The target was the FeS cluster biogenesis domain-containing protein from Liquorilactobacillus: MFLKITPAVQKRLNKYLKQPALKVLLNFDDGVGLYSRVQATCSLEVNFNLIIVNSSADLTDFDSQVNTSMGSFLIKGYSKEFLDEKNRLFLTKFGSLCLTGDRTGLIANNLPIIDLSQTTEKPKIGLEPIDEIAN

The starting nanobody, numbered straight through rather than by an antibody scheme, was: DVQLVESGGGLVQAGGSLRLSCAASGFTFSRGVMYWGRQAPGKGREWVSLINWRGRYTAYAKSVKGRFTISRDNAKNTLYLQMNNLKPEDTALYYCARPQPRRGNLLLWGQGTQVTVSS

This is the structural model for those sequences.
Amino acid sequence: MFLKITPAVQKRLNKYLKQPALKVLLNFDDGVGLYSRVQATCSLEVNFNLIIVNSSADLTDFDSQVNTSMGSFLIKGYSKEFLDEKNRLFLTKFGSLCLTGDRTGLIANNLPIIDLSQTTEKPKIGLEPIDEIAN
Amino acid sequence: DVQLVESGGGLVQAGGSLRLSCAASGFTFSRGVMYWGRQAPGKGREWVSLINWRGRYTAYAKSVKGRFTISRDNAKNTLYLQMNNLKPEDTALYYCARPQPRRGNLLLWGQGTQVTVSS
């Protein structure tokens, strides 16, 4: 299983991955674990996002990894069901982050990048994602 | 074909109990997070509970915590919701759901089972 990170996405992630203590989570935001938000009042929305964490992070739910063109990303092992053998993370013409698979096609769109690299505390349930669409 | 079929709804007096079931077929049930949601008349669908694939992680909406218990039987491909101390505001169409890879919406919902709680 492999995730190709396109050059445009690599440019956005390089500032984090230059820091050897940081890790990237390919997070299936399904309501499980410390890094999942809960929207109890309107609708249940499930999607992938990217989370940047430091060495103090609690990674209990991130029990597997996926090889990428930028090294390994951590993942919830059961969420691999939604990935293909060959996957791609790229920016649309509108600057939105998209995840595709070679058999599935579109897996997820509008993936936010959540920057927790400066966080020294465990995140609270319902943590708001940082919108990745900013230029 | 993936199918989710809810059952066990009905009419019950306030303070009563019901057990909902969700029969699942057409996918690997033992590898997915499962959800319960509900939709009251004139309202949007809201999240009620979830359970992870091993059954050790559960979460509940504040309005039902302590009264509802989610469980699963992976050998029977069945999801359950035990509802105790029911209140009129629990009246809704109850749905089970599973994740699926779809553009902008990763959930597949069942048809629903009606729960009506009278005072």

All structures and effects on binding here are a prediction model's presumably sensible guesses, and none was measured.

Binding with Tyr57→Thr was predicted to worsen relative to the starting design, the initial baseline. In the binder's CDR2, Tyr57 had lain against target Val32 and Gly33 and hydrogen-bonded to the backbone of Gly31 and Gly33. The variant could not be placed reliably, perhaps because threonine was too short to cover that loop.

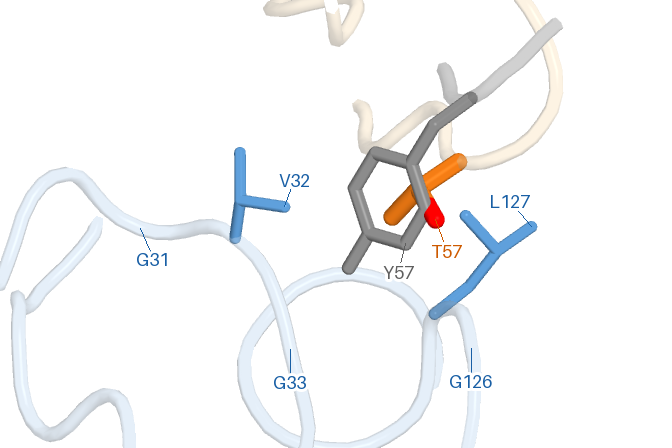
Tyr57→Thr near target Gly31, Val32 and Gly33, with the old side chain in gray, the new one in orange and target residues in blue. Here and below, any dashes link polar atoms that lie close in one sampled model; the text goes by what most predictions agree on, which may be fewer bonds.

Upon Tyr35→Thr and Leu107→Ile, the complex was expected to form less readily. Binder Tyr35 in CDR1 had hydrogen-bonded to the backbone of target Asp30 and touched Leu44, while binder Leu107 in CDR3 had met target Leu44 and Val46. No dependable arrangement emerged, and either the shorter reach of threonine or the different branching of isoleucine could have been responsible.

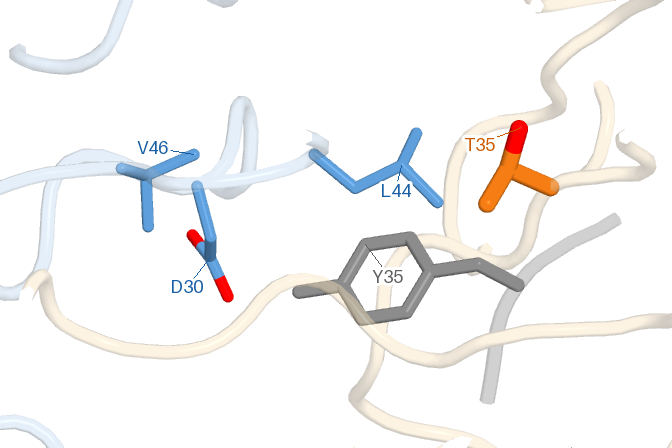
Tyr35→Thr beside target Asp30, Leu44 and Val46.

The computed affinity of the Val33→Glu and Trp53→Leu variant came out far behind the baseline. Binder Val33 in CDR1 had rested on target Asp30 and Val32, and binder Trp53 in CDR2 on target Tyr78. A carboxylate next to Asp30 would invite repulsion, though with paired changes and no trustworthy structure, that remained an inference.

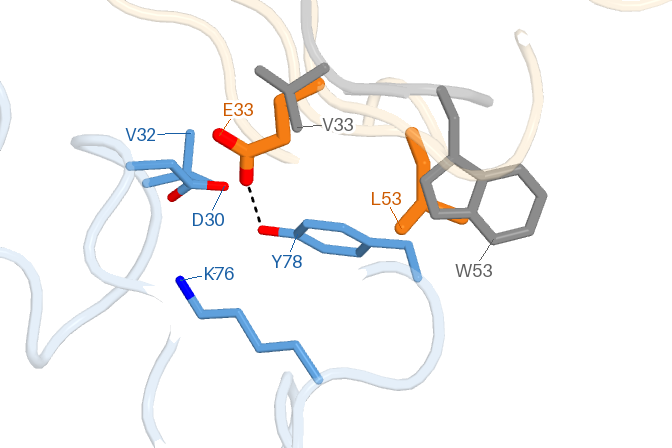
Val33→Glu and Trp53→Leu with target Asp30, Val32 and Tyr78.

Trp53→Pro was modelled as an affinity-enhancing change, and this variant became the baseline. Proline touched the same target helix residue, Tyr78, as tryptophan had, so the contacts did not explain the gain. Its ring restricts the backbone and may have steadied CDR2 in a suitable shape.

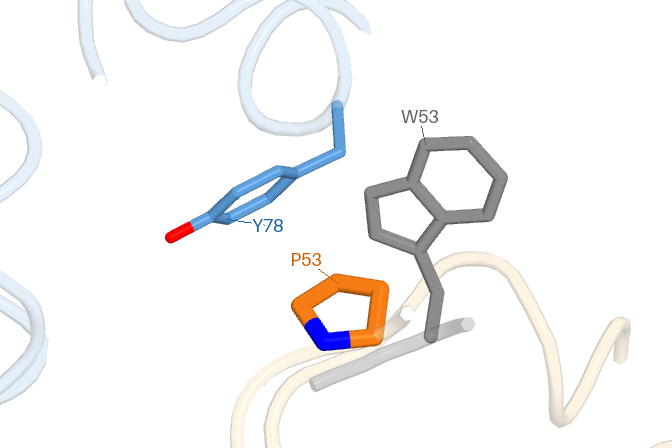
Trp53→Pro next to target Tyr78.

Val33→Met with Leu50→His was likely a large setback. Binder Val33 had sat among target Asp30, Val32 and Tyr78, while binder Leu50 in CDR2 had leaned on target Gly31. The variant found no convincing fit. Methionine may have crowded the first site, or the polar histidine ring may have suited the second poorly.

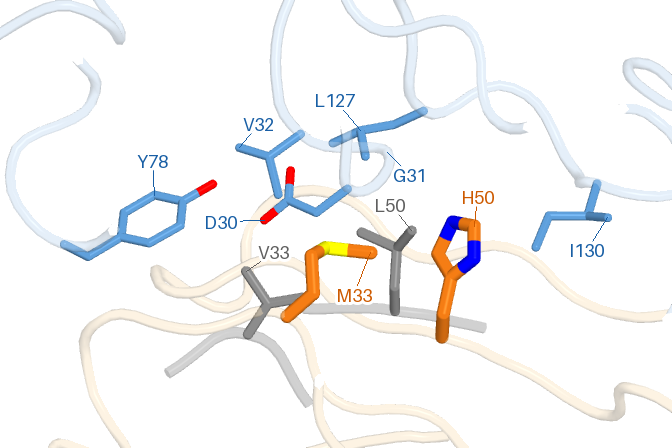
Val33→Met and Leu50→His near target Asp30, Gly31, Val32 and Tyr78.

Predicted binding with Leu50→Tyr alone worsened sharply, and the binder's placement became uncertain. The leucine's partner, target Gly31, has no side chain, so the binder approached the main chain directly there. That probably left little room for a rigid aromatic ring.

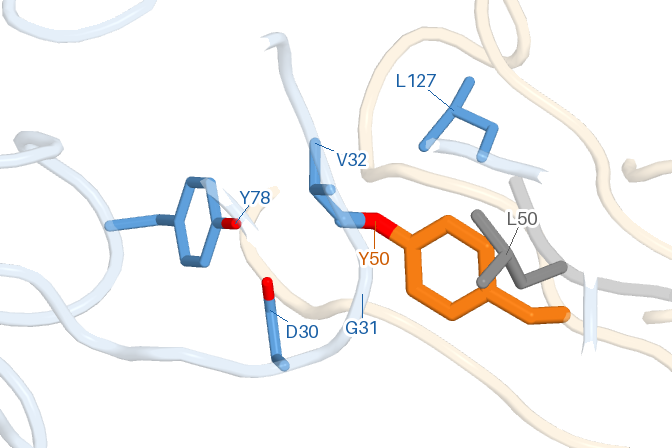
Leu50→Tyr beside target Asp30, Gly31 and Val32.

Upon Tyr35→Ile and Pro99→Tyr, the modelled complex formed far less readily, with no clear geometry. Isoleucine could not supply the hydrogen bond from binder Tyr35 to the target's Asp30 backbone. In CDR3, binder Pro99 had nestled against target Phe28 and Phe82, where tyrosine may have been too bulky. The two effects could not be separated.

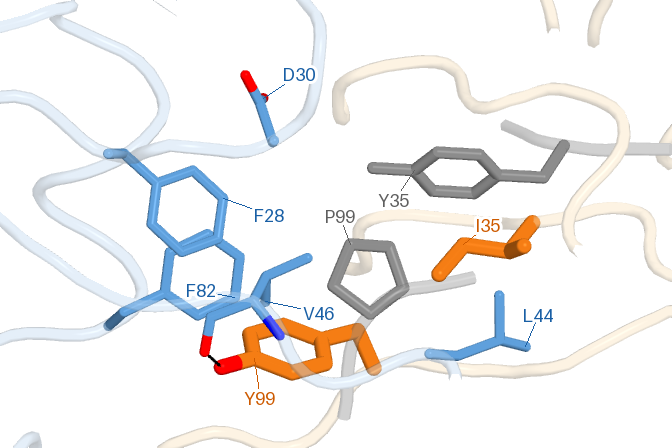
Tyr35→Ile and Pro99→Tyr among target Phe28, Asp30, Leu44 and Phe82.

For the Tyr57→Leu and Arg102→Asn variant, predicted affinity fell far behind the baseline. Binder Tyr57 had covered target Val32 and Gly33. Binder Arg102 in CDR3 had touched target Thr104, close to the like charge of target Arg103. Any relief from removing that repulsion was apparently outweighed by lost packing, although there was no reliable structure to check.

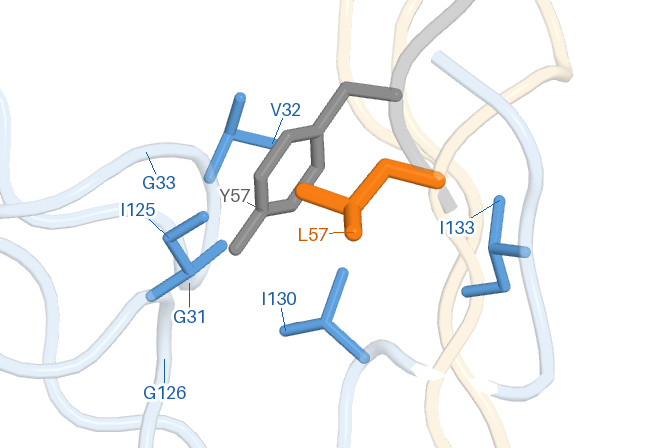
Tyr57→Leu near target Gly31, Val32 and Gly33.

Together, Val33→Thr and Arg54→Asn were computed to enhance affinity, and both joined Pro53 in the baseline. Binder Thr33 kept contact with target Asp30 and Val32 and added a hydrogen bond to Asp30, offering a hydroxyl on a side chain of valine's size. Binder position 54 in CDR2 had no lasting target contact before or after. The new bond was a plausible cause, but neither change was tested alone. The binder also shifted, losing the salt bridge from its Arg98 to target Glu81.

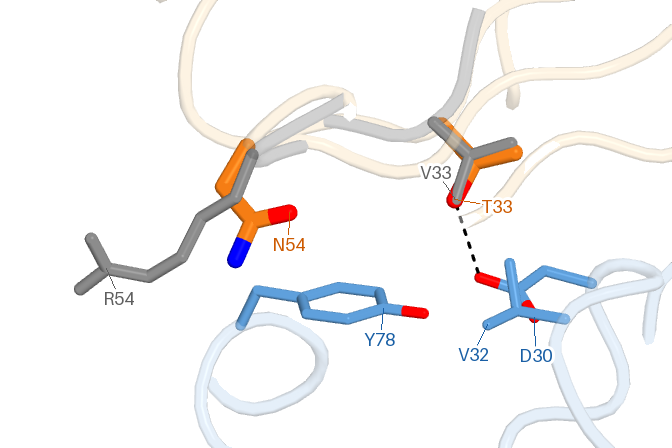
Val33→Thr and Arg54→Asn with target Asp30, Val32 and Tyr78.

Leu50→Val with Asn105→His was likely a setback. The shorter valine touched target Val32 instead of Gly31. In CDR3, binder Asn105 had met target Val46 and Asn47, whereas histidine kept only Val46. The binder moved, bringing its Tyr57 onto target Asp61 and restoring its Arg98 salt bridge with target Glu81, but also putting its Arg102 near target Arg103. The repulsion and lost contacts may have outweighed those gains.

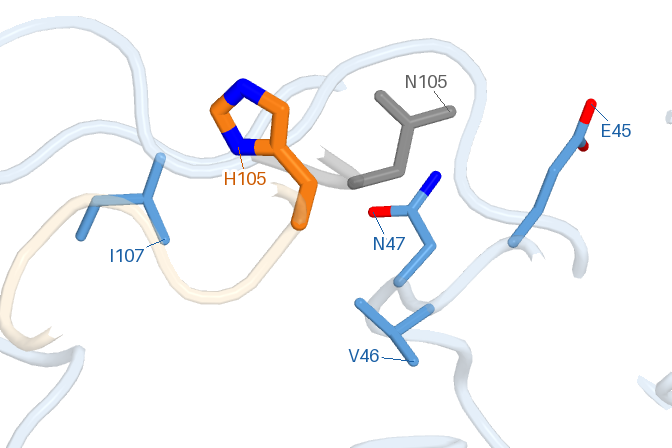
Asn105→His beside target Glu45, Val46 and Asn47.

Binding with Thr33→Asn was predicted to worsen greatly. Binder Thr33 had both hydrogen-bonded to target Asp30 and fitted against Asp30 and Val32. Asparagine can donate a hydrogen bond too, yet it gave no credible complex. Alongside the glutamate and methionine variants, this suggested that the site favored the compact, beta-branched shape shared by valine and threonine.

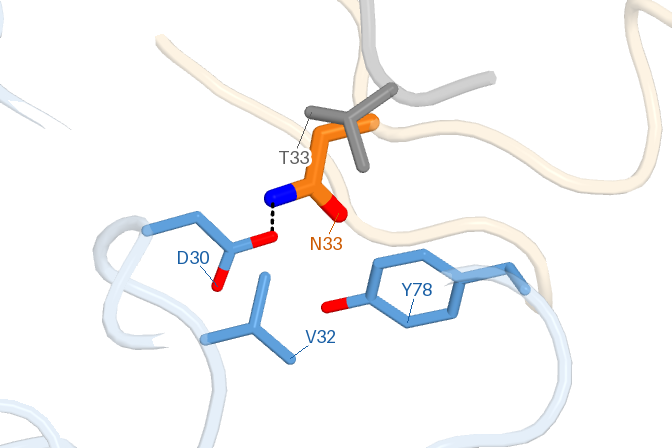
Thr33→Asn near target Asp30, Val32 and Tyr78.

Upon Leu50→Tyr and Leu107→Phe, the complex was expected to form far less readily, and its structure was left in doubt. Binder Leu50 had contacted target Gly31, and binder Leu107 the target's Leu44 and Val46. Since Leu50→Tyr had already done similar harm alone, this variant said little about the phenylalanine.

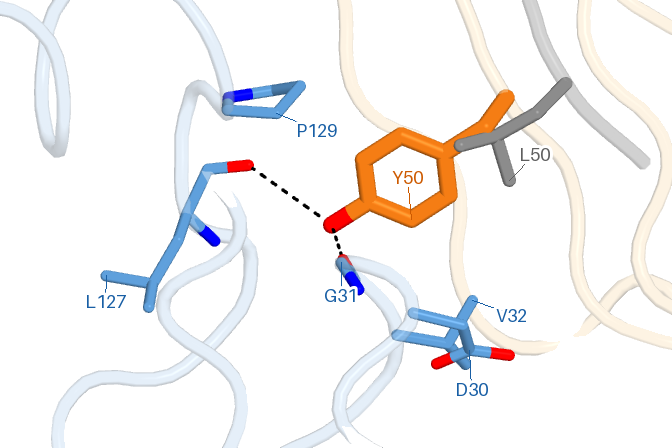
Leu50→Tyr with target Asp30, Gly31, Val32 and Leu127.

The modelled affinity of the Tyr35→Ile and Pro99→Phe variant trailed the baseline by a wide margin, with no settled placement. Again the hydroxyl that bonded to target Asp30 was gone, and a large ring replaced the proline facing target Phe28 and Phe82. Phenylalanine in place of tyrosine did not rescue the pairing, but both variants carried Tyr35→Ile, so the cost of losing the proline remained unknown.

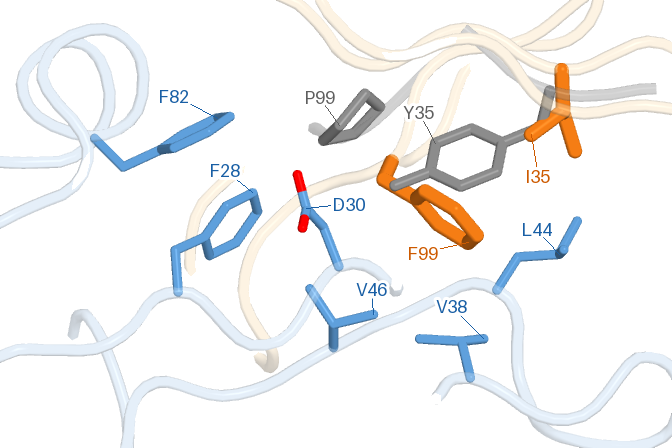
Tyr35→Ile and Pro99→Phe among target Phe28, Asp30, Leu44 and Phe82.

Gly32→Tyr with Asn105→Gly was predicted to enhance affinity, and both changes entered the baseline. In CDR1, binder Gly32 had made no consistent contact, whereas tyrosine lay against target Glu81 and Phe82 and hydrogen-bonded to Glu81. Binder Gly105 exchanged asparagine's contacts with target Val46 and Asn47 for a backbone-to-backbone hydrogen bond with Val46. The binder shifted, and its Pro99 also reached target Val46. Tyrosine probably covered unused helix surface while glycine let CDR3 approach more closely, though neither could be credited alone.

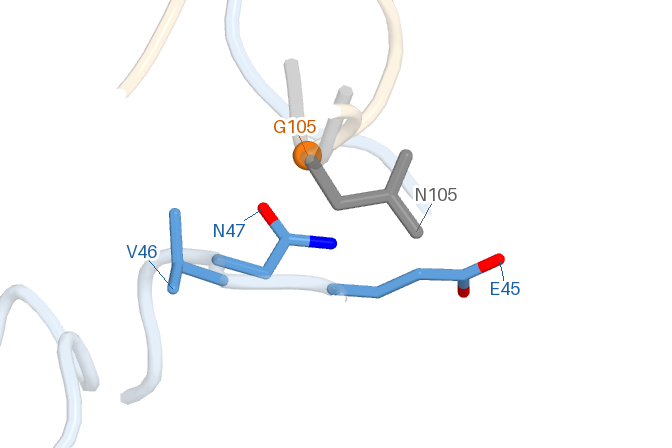
Asn105→Gly beside target Glu45, Val46 and Asn47.

Tyr57→Trp with Ala59→Thr was likely a wash, so the baseline stayed. Tryptophan still covered target Val32 and Gly33 but lacked tyrosine's hydrogen bond to target Gln39. Nearby in CDR2, binder Thr59 lost alanine's contact with the same glutamine. A shift brought the binder's framework residues Arg45 and Trp47 onto target Cys42 and Ala40, respectively, which may have compensated.

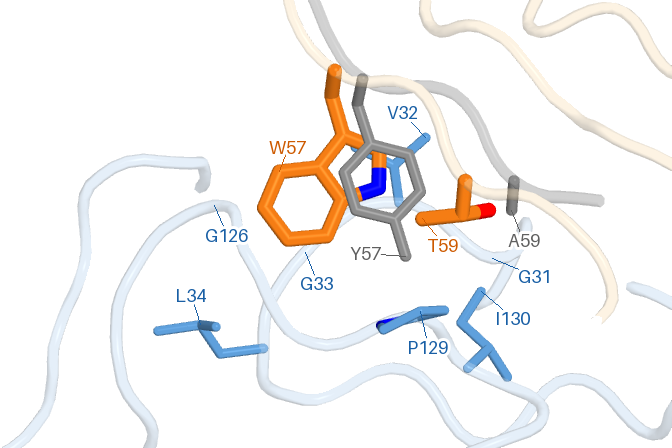
Tyr57→Trp and Ala59→Thr near target Gly31, Val32 and Gly33.

The best design overall carried Gly32→Tyr, Val33→Thr, Trp53→Pro, Arg54→Asn and Asn105→Gly. Its predicted binding was far better than the starting design's, and its interface was modelled with confidence.

Its sequence was: DVQLVESGGGLVQAGGSLRLSCAASGFTFSRYTMYWGRQAPGKGREWVSLINPNGRYTAYAKSVKGRFTISRDNAKNTLYLQMNNLKPEDTALYYCARPQPRRGGLLLWGQGTQVTVSS

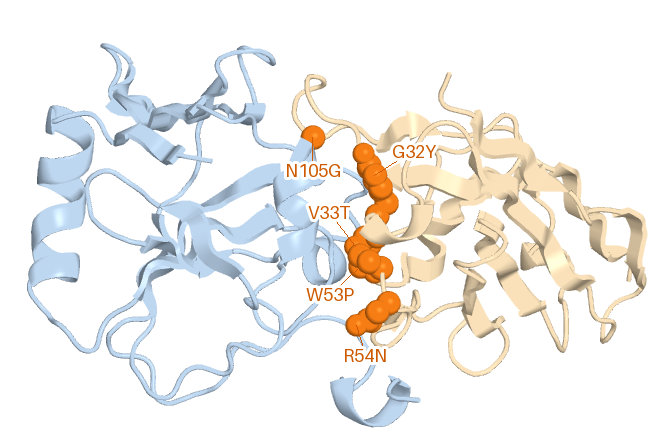
The whole final complex, with the target in pale blue, the binder in pale orange and side chains that differ from the start as orange spheres.

The predictions favored a close fit to the target loop from Asp30 to Gly33. On the binder, that meant a small, branched residue at 33, preferably threonine, with tyrosine at 35 to reach the target backbone, leucine at 50 and an aromatic ring at 57. Against the target's helical Tyr78, Glu81 and Phe82, the favored binder offered prolines at 53, 99 and 101, a hydrogen-bonding Tyr32 and a salt bridge from Arg31. Around target Leu44 and Val46, it used hydrophobic Trp47, Leu107 and Trp109, plus a backbone hydrogen bond from Gly105.

The clearest things to avoid in the binder, each tested alone, were asparagine at 33, tyrosine at 50 and threonine at 57. With less certainty, because the changes came in pairs, the predictions also disfavored long or acidic side chains at 33, losing Tyr35, and large rings in place of Pro99.